Substitutions in a nanobody against a MEKHLA domain

A lone histidine sits in a loop of this site, on a MEKHLA domain-containing protein from unclassified Nitrosomonadales. It shares the surface with several aspartates and some hydrophobic side chains.

Target sequence: MTKKTLPLVDEGSLVEAFDACAYPIASHDARSLFNYANPAALSLFKTRLDDMVGVHSSASAPDFAQQDRERLLAEVTQYGYSENYQGIRTAFDGTLFQIHNATVWNIIDESGHYHGQAVVILEHTYL

Starting nanobody: EVQLVESGGGVVQPGGSLRLSCVASRIDVRLNAMAWYRQTPGNQRDWLATILRSGRTAYADSVKGRFTVSRDNAKNTVYLQMNSLRPEDTALYYCRDLNNDYWGQGTLVTVSS

Structure prediction before any mutation:
Amino acid sequence: MTKKTLPLVDEGSLVEAFDACAYPIASHDARSLFNYANPAALSLFKTRLDDMVGVHSSASAPDFAQQDRERLLAEVTQYGYSENYQGIRTAFDGTLFQIHNATVWNIIDESGHYHGQAVVILEHTYL
Amino acid sequence: EVQLVESGGGVVQPGGSLRLSCVASRIDVRLNAMAWYRQTPGNQRDWLATILRSGRTAYADSVKGRFTVSRDNAKNTVYLQMNSLRPEDTALYYCRDLNNDYWGQGTLVTVSS
């Protein structure tokens, strides 16, 4: 992923590609509420889409990782993306996992409007 | 804005039981993911249990089998039933609305012999 911000593309076409991707992909909206997760992400977070949508993304980090999460999201908001991110998150059943490599980026429409952020998790291990 | 008020804390003997209540306003507990946490002085808040929108529940290993989270939609209330309490369960217990990222003020549970 080399772009700092990605324009929105045809939603149907992009969703089909993300759903087929073996890597976990998830996003949240401008209010930090989860609004999408592909099958790999649902498996990683040990949940279903209907239980994940609308949940604030801070729920995916344990208390000790919240400051790190906030710093990452602010960095992505300011610079458009972050690559090679490492951090600890929690699945919905409480299982912790270590992200060894993730890319997070801003979702920007053609008019320049911010719609939230997306992540692809390239490597993780459960703890 | 969201308001969460915990109650039901108190002093209880080891092996005893206690039920905590979290009364919500300005949200519908049926539509949100709601969770319980606890905190001891000098430590992070530890996640204990979640009840999801679907009604599915999850528990931290330390409380699994002893604690049960539930909700009463008519009273807009989430409960934490705590059984077989141990001295290490002594903590300030918080309710959290995971959709709006709101925390209650907490209710103190003391387990002492």

Every structure and binding outcome here is computed, not measured. Numbering is sequential along each chain. Substitutions are always in the binder, and each mutant is compared with the parent sequence, the best design so far.

In the starting model, the binder's CDR3 loop lies along target residues Gly54 to Ala59, which include that histidine, His56. CDR2 meets target Asp50, Asp51 and Phe92, while the framework reaches target Asp63, Phe64, Asp93 and Gly94.

If Leu98→Gly and Asp101→Gly go into CDR3, is the complex more or less stable?

Prediction: Far less stable. In the parent, Leu98 rests on target Ala59 and forms a backbone hydrogen bond with His56, while Asp101 touches His56 and bonds to target Ser58. The mutant cannot be placed reliably, perhaps because two glycines remove side-chain contacts and loosen the loop.

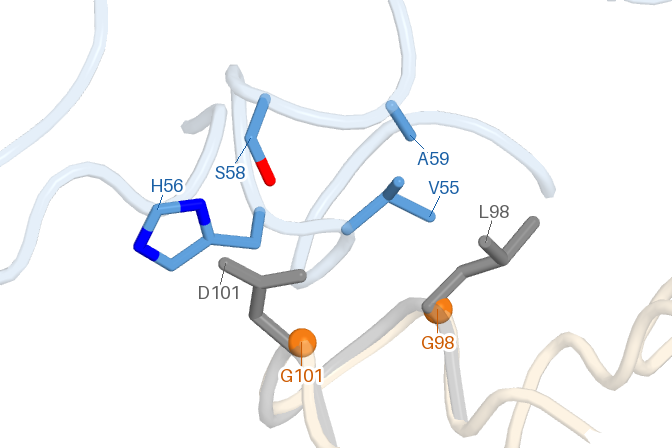
Leu98→Gly and Asp101→Gly overlaid on the parent pose, with old side chains gray, new ones orange, and target Val55, His56, Ser58 and Ala59 blue. In every panel, a dashed line is a polar contact in that particular model; a bond that most other predictions lack is treated as absent in the text.

Would Val29→Ser with Leu98→Gly hurt how this binder sticks to the target?

Prediction: Yes, it should hurt badly. Val29, in CDR1, has no lasting target contact, so losing Leu98's packing is the more obvious explanation for why no dependable pose emerges. An effect on CDR1's shape remains possible.

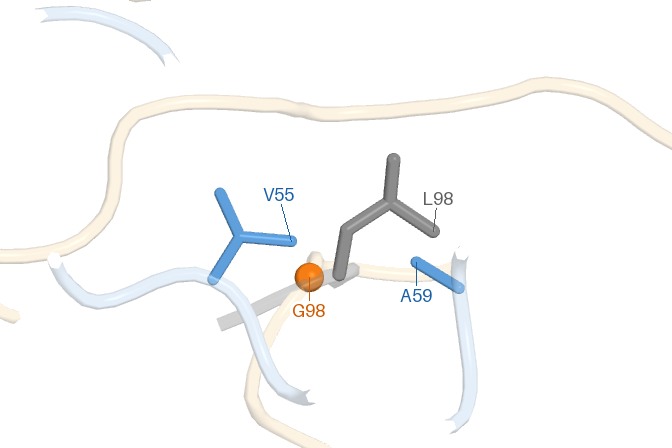
Leu98→Gly overlaid on the parent pose beside target Val55 and Ala59.

Is the mutant with Arg53→His and Arg56→Gln the better binder?

Prediction: No, it is predicted to be much worse. In CDR2, Arg53 hydrogen-bonds to the backbone of target Asp50, and Arg56 forms a salt bridge with target Asp51 despite lying near the target's Arg48. The mutant has no clear placement, plausibly because this acidic patch favors the positive charges removed.

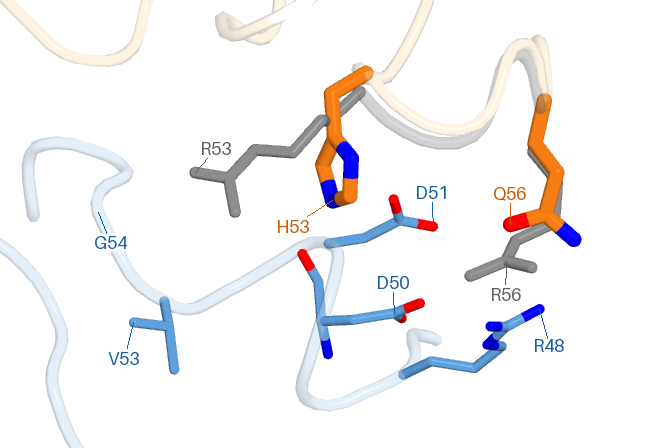
Arg53→His and Arg56→Gln overlaid on the parent pose near target Arg48, Asp50 and Asp51.

Would I regret ordering Arg53→Val with Leu98→Val?

Prediction: Probably; expected binding gets far worse. The original residues reach target Asp50 and Ala59, respectively. Shorter, beta-branched valines may fall short in both places, though the modelled complex is too uncertain to show this.

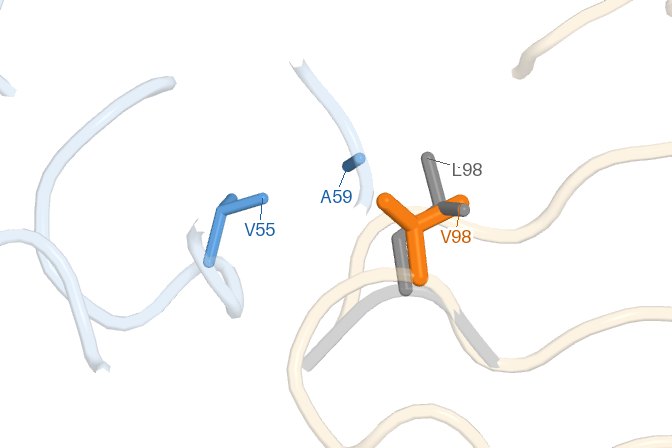
Leu98→Val overlaid on the parent pose near target Val55 and Ala59.

Were the binder to carry Arg96→Glu and Leu98→Tyr, how would it fare?

Prediction: Likely far worse than the parent sequence. Arg96, in CDR3, donates a hydrogen bond to target Ser58. Glutamate reverses its charge, and tyrosine may crowd leucine's place against target Ala59. Either could explain the lack of a convincing pose.

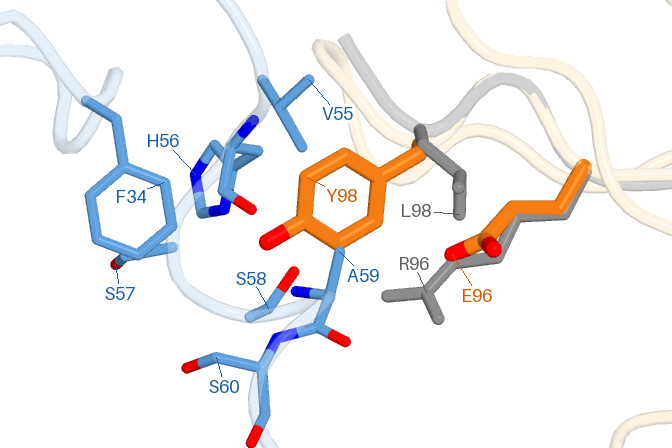
Arg96→Glu and Leu98→Tyr overlaid on the parent pose near target His56, Ser58 and Ala59.

With Ser54→Pro and Tyr59→Glu in CDR2, is the complex more or less stable?

Prediction: Much less stable. Ser54 hydrogen-bonds to target Asp51 through both backbone and side chain, and proline can donate neither bond. Tyr59 only grazes target Asp93, but glutamate there might repel it. The mutant's placement is unresolved.

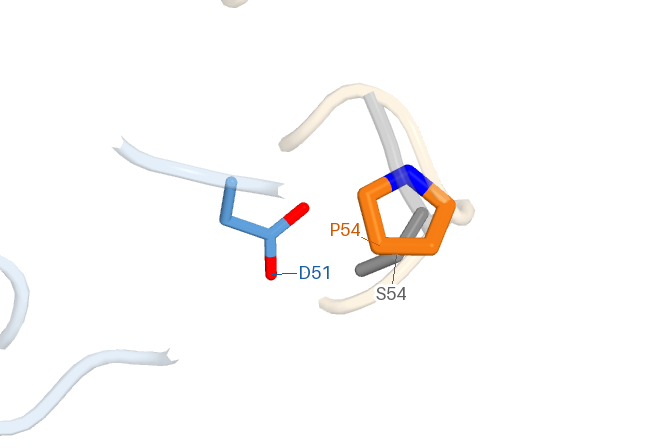
Ser54→Pro overlaid on the parent pose beside target Asp51.

Would Leu52→Ile with Asn99→Ser weaken the binder's hold?

Prediction: Yes, a large loss is expected. Leu52, in CDR2, lies against target Asp51 and Phe92. Asn99, in CDR3, touches target Gly54 and Val55 and bonds to the glycine's backbone. No trustworthy pose remains, suggesting that altered branching, shorter reach or both spoil the fit.

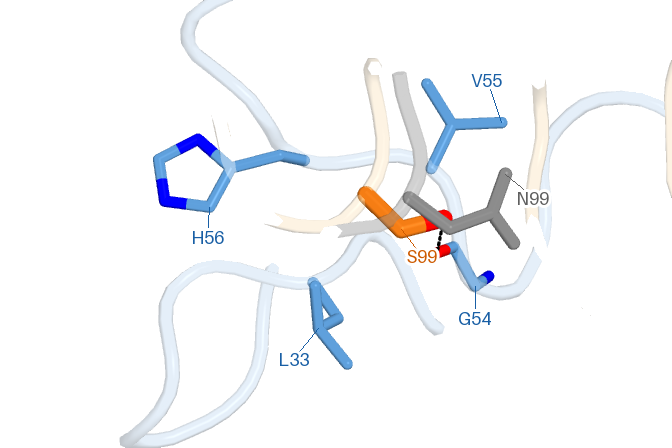
Asn99→Ser near target Leu33, Gly54, Val55 and His56.

Do Arg96→Lys and Asn99→Gly make a better binder?

Prediction: No, a far worse one is predicted. Lysine keeps the charge but may not reproduce arginine's bond to target Ser58, and glycine has no side chain to offer target Gly54. Without a reliable pose, both explanations are tentative.

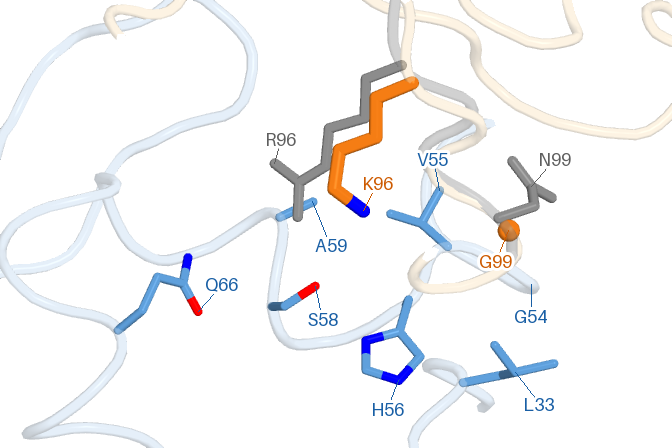
Arg96→Lys and Asn99→Gly near target Gly54, Val55 and Ser58.

Is Asn32→His with Arg53→Lys an order I would regret?

Prediction: No, modelled binding improves. Lys53 keeps arginine's hydrogen bond to the backbone of target Asp50, and position 32, in CDR1, has no persistent target contact before or after. The contacts do not explain the gain. Both substitutions enter the parent sequence.

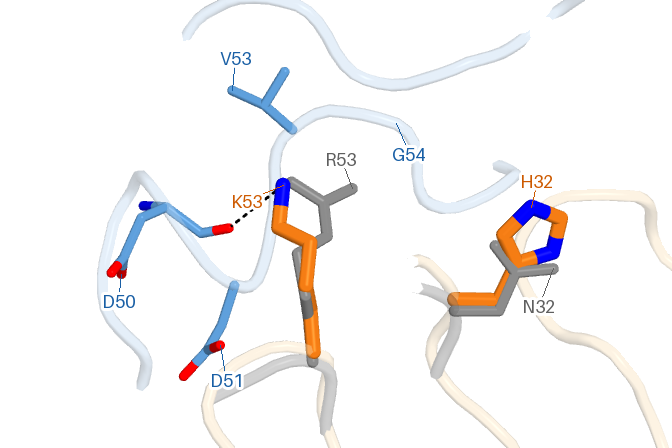
Asn32→His and Arg53→Lys, with target Asp50, Asp51, Val53 and Gly54.

How would a binder carrying Leu52→Phe fare against the parent sequence?

Prediction: Likely better. Phenylalanine lies against target Asp51 and Phe92 just as leucine does, and its broader aromatic ring may cover that surface more fully. Binder Ala58 loses its contact with target Asp93, apparently at little cost. Phe52 is carried forward.

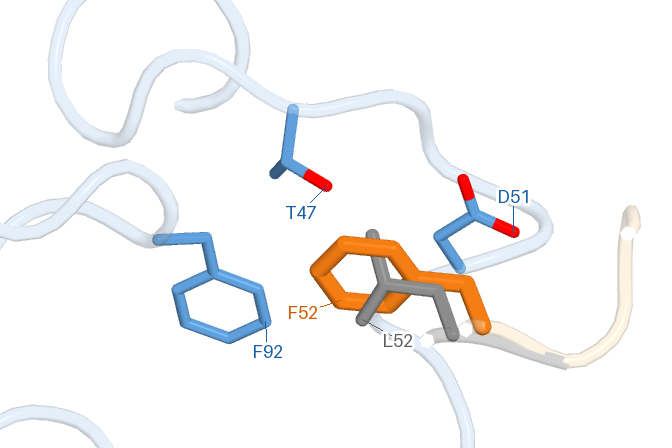
Leu52→Phe beside target Thr47, Asp51 and Phe92.

If Tyr59→Arg goes into the binder, is the complex more or less stable?

Prediction: About equally stable. Either side chain only brushes target Asp93, so the added charge finds no salt bridge. Binder Ser54 also loses its backbone bond to target Asp51. The parent keeps Tyr59.

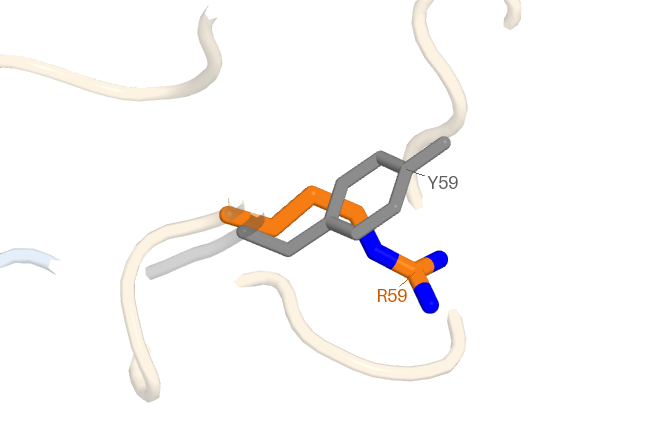
Tyr59→Arg, with no target residue near enough to draw.

Would Phe52→Leu with Ser54→Arg hurt binding?

Prediction: Yes, it is predicted to hurt severely. This gives up the favored ring against target Phe92 and the small hydroxyl bonded to target Asp51, leaving no well-defined pose. Arginine may be too bulky here despite its complementary charge.

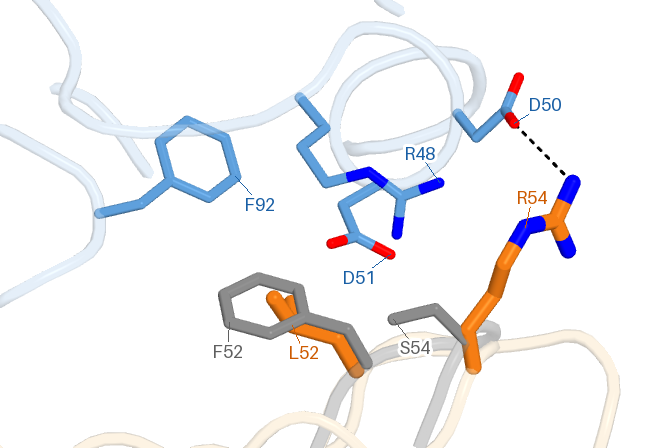
Phe52→Leu and Ser54→Arg near target Arg48, Asp50, Asp51 and Phe92.

Is the Arg96→Thr mutant the better binder?

Prediction: No, it is predicted to be worse. Arginine's hydrogen bond to target Ser58 disappears, and threonine makes no consistent contact, probably because it is too short. As a single substitution, this isolates the value of Arg96.

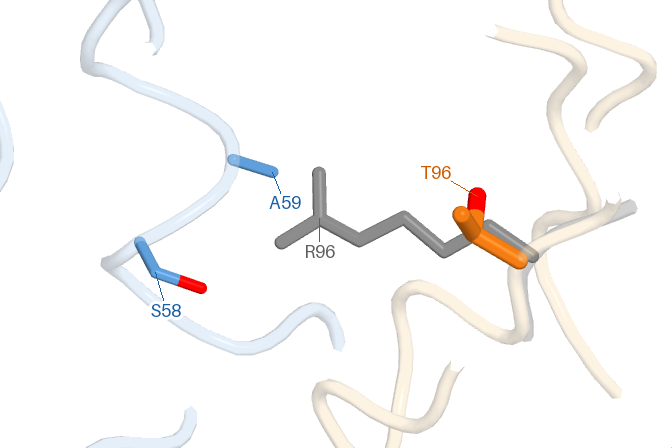
Arg96→Thr near target Ser58 and Ala59.

Would I regret choosing Tyr59→Trp with Leu98→Val?

Prediction: Probably; computed binding gets worse. Val98 retains the backbone bond to target His56 but loses the packing against Ala59, while Trp59 still only skims target Asp93. Binder Ala58 regains contact with Asp93, but hydrogen bonds from Gln44 to target Phe64 and from Asp101 to target Ser58 vanish, suggesting that the binder shifts.

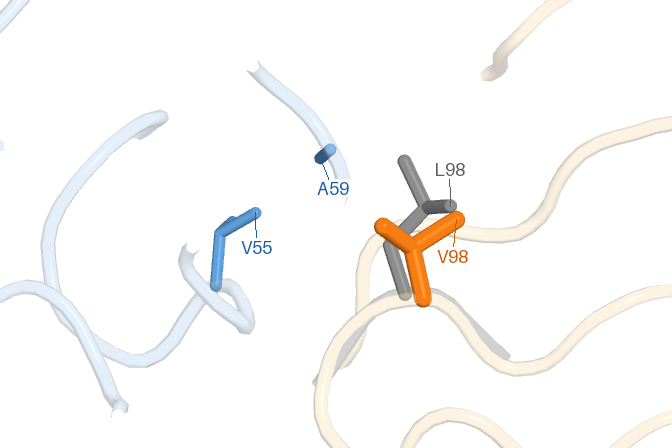
Leu98→Val beside target Val55 and Ala59.

Were the binder to carry Lys53→Arg and Asp101→Gly, how would it compare?

Prediction: Likely worse than the parent sequence. Arg53 preserves the bond to target Asp50, but Gly101 loses the bond to target Ser58 and most contact with His56. Binder Ser54's backbone bond to target Asp51 also goes. The missing aspartate is a plausible cause, though it is not tested alone.

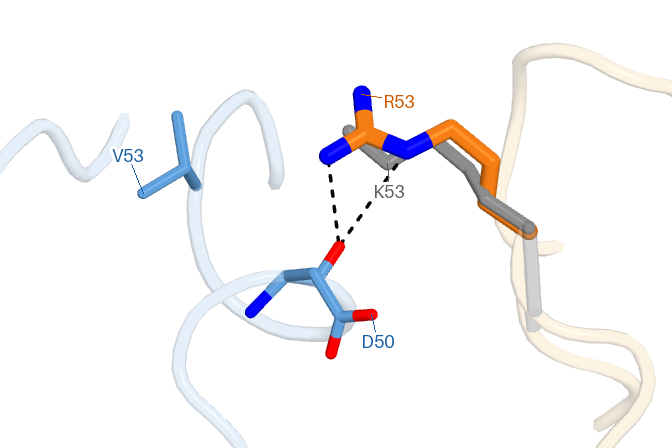
Lys53→Arg near target Asp50 and Val53.

With Arg56→Tyr and Asn99→Phe, is the complex more or less stable?

Prediction: Far less stable. Tyr56 hardly reaches target Asp51, giving up the salt bridge and the packing against target Arg48. Phe99 lies against target Leu33 and Gly54 without asparagine's hydrogen bond, and binder Lys53 gains a bond to the backbone of target Val53. The lost polar contacts probably outweigh these additions.

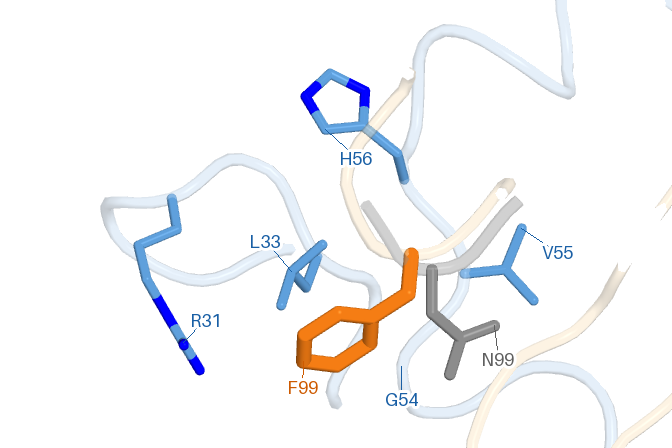
Asn99→Phe near target Arg31, Leu33 and Gly54.

Would Ser54→Thr with Asn99→Leu hurt how the binder sticks?

Prediction: No, it should actually help. Thr54 keeps a side-chain hydrogen bond to target Asp51, loses the backbone one, and adds packing against Asp50 and Asp51. Leu99 trades the contacts with target Gly54 for hydrophobic contact with Leu33, and binder Lys53 gains a bond to the backbone of target Val53. Closer packing at either position may explain the gain, and both substitutions are kept.

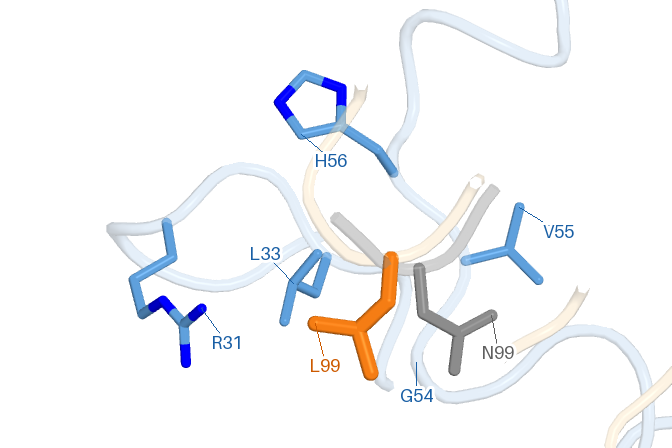
Asn99→Leu near target Arg31, Leu33 and Gly54.

Is the mutant with Arg96→Lys and Asp101→Glu the better binder?

Prediction: No, it is predicted to be far worse. Glu101 still lies against target His56 and now hydrogen-bonds to it as well as to Ser58, but Lys96 scarcely meets that serine. Arginine's broad guanidinium group may matter more than charge alone, though the contacts do not fully explain so large a drop.

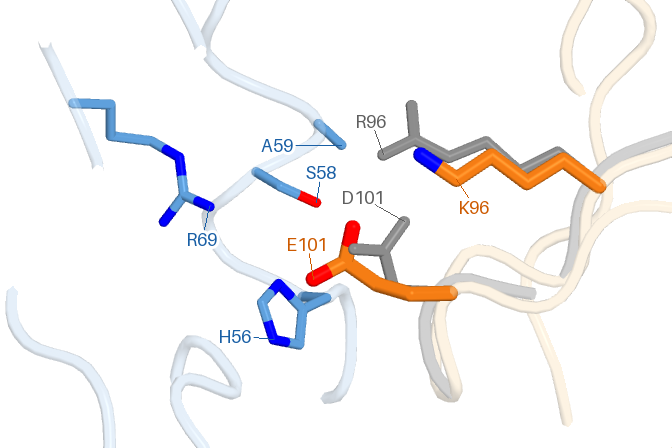
Arg96→Lys and Asp101→Glu near target His56, Ser58, Ala59 and Arg69.

The best design carries Asn32→His, Leu52→Phe, Arg53→Lys, Ser54→Thr and Asn99→Leu. It is predicted to bind far better than the starting nanobody, with a confidently modelled interface.

Final sequence: EVQLVESGGGVVQPGGSLRLSCVASRIDVRLHAMAWYRQTPGNQRDWLATIFKTGRTAYADSVKGRFTVSRDNAKNTVYLQMNSLRPEDTALYYCRDLLNDYWGQGTLVTVSS

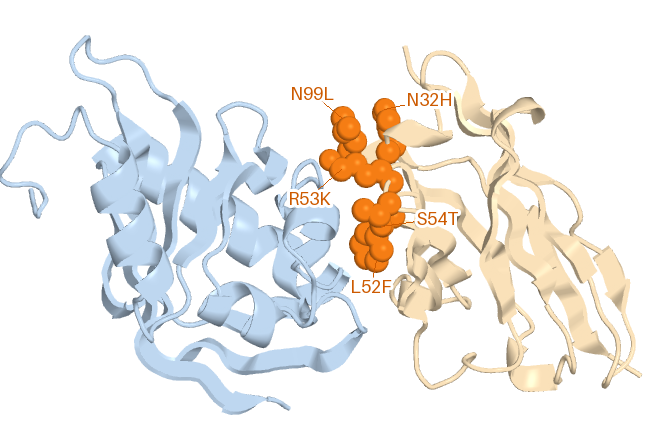
The whole final complex, with the target pale blue, the binder pale orange and side chains that differ from the start as orange spheres.

In CDR3, the predictions favor Arg96 and Asp101 for hydrogen bonds to target Ser58, and Leu98 to lie against target Val55 and Ala59 while its backbone pairs with His56. Leucine at binder position 99 suits target Leu33, at least alongside Thr54.

In CDR2, they favor an aromatic Phe52 against target Phe92, Lys53 bonding to the target backbone, a small hydroxyl side chain at 54 for target Asp51, and Arg56 for salt bridges with target Asp50 and Asp51. The framework also contributes, though it is never varied: Gln44 meets target Asp63 and Phe64, Arg45 pairs with Asp63, and Trp47 covers target Asp93 and Gly94.

The predictions disfavor glycine at the CDR3 contacts, proline or arginine at 54, and replacing Arg56, Arg96 or Leu98, although most of that evidence comes from paired substitutions. Position 59 offers no clear gain.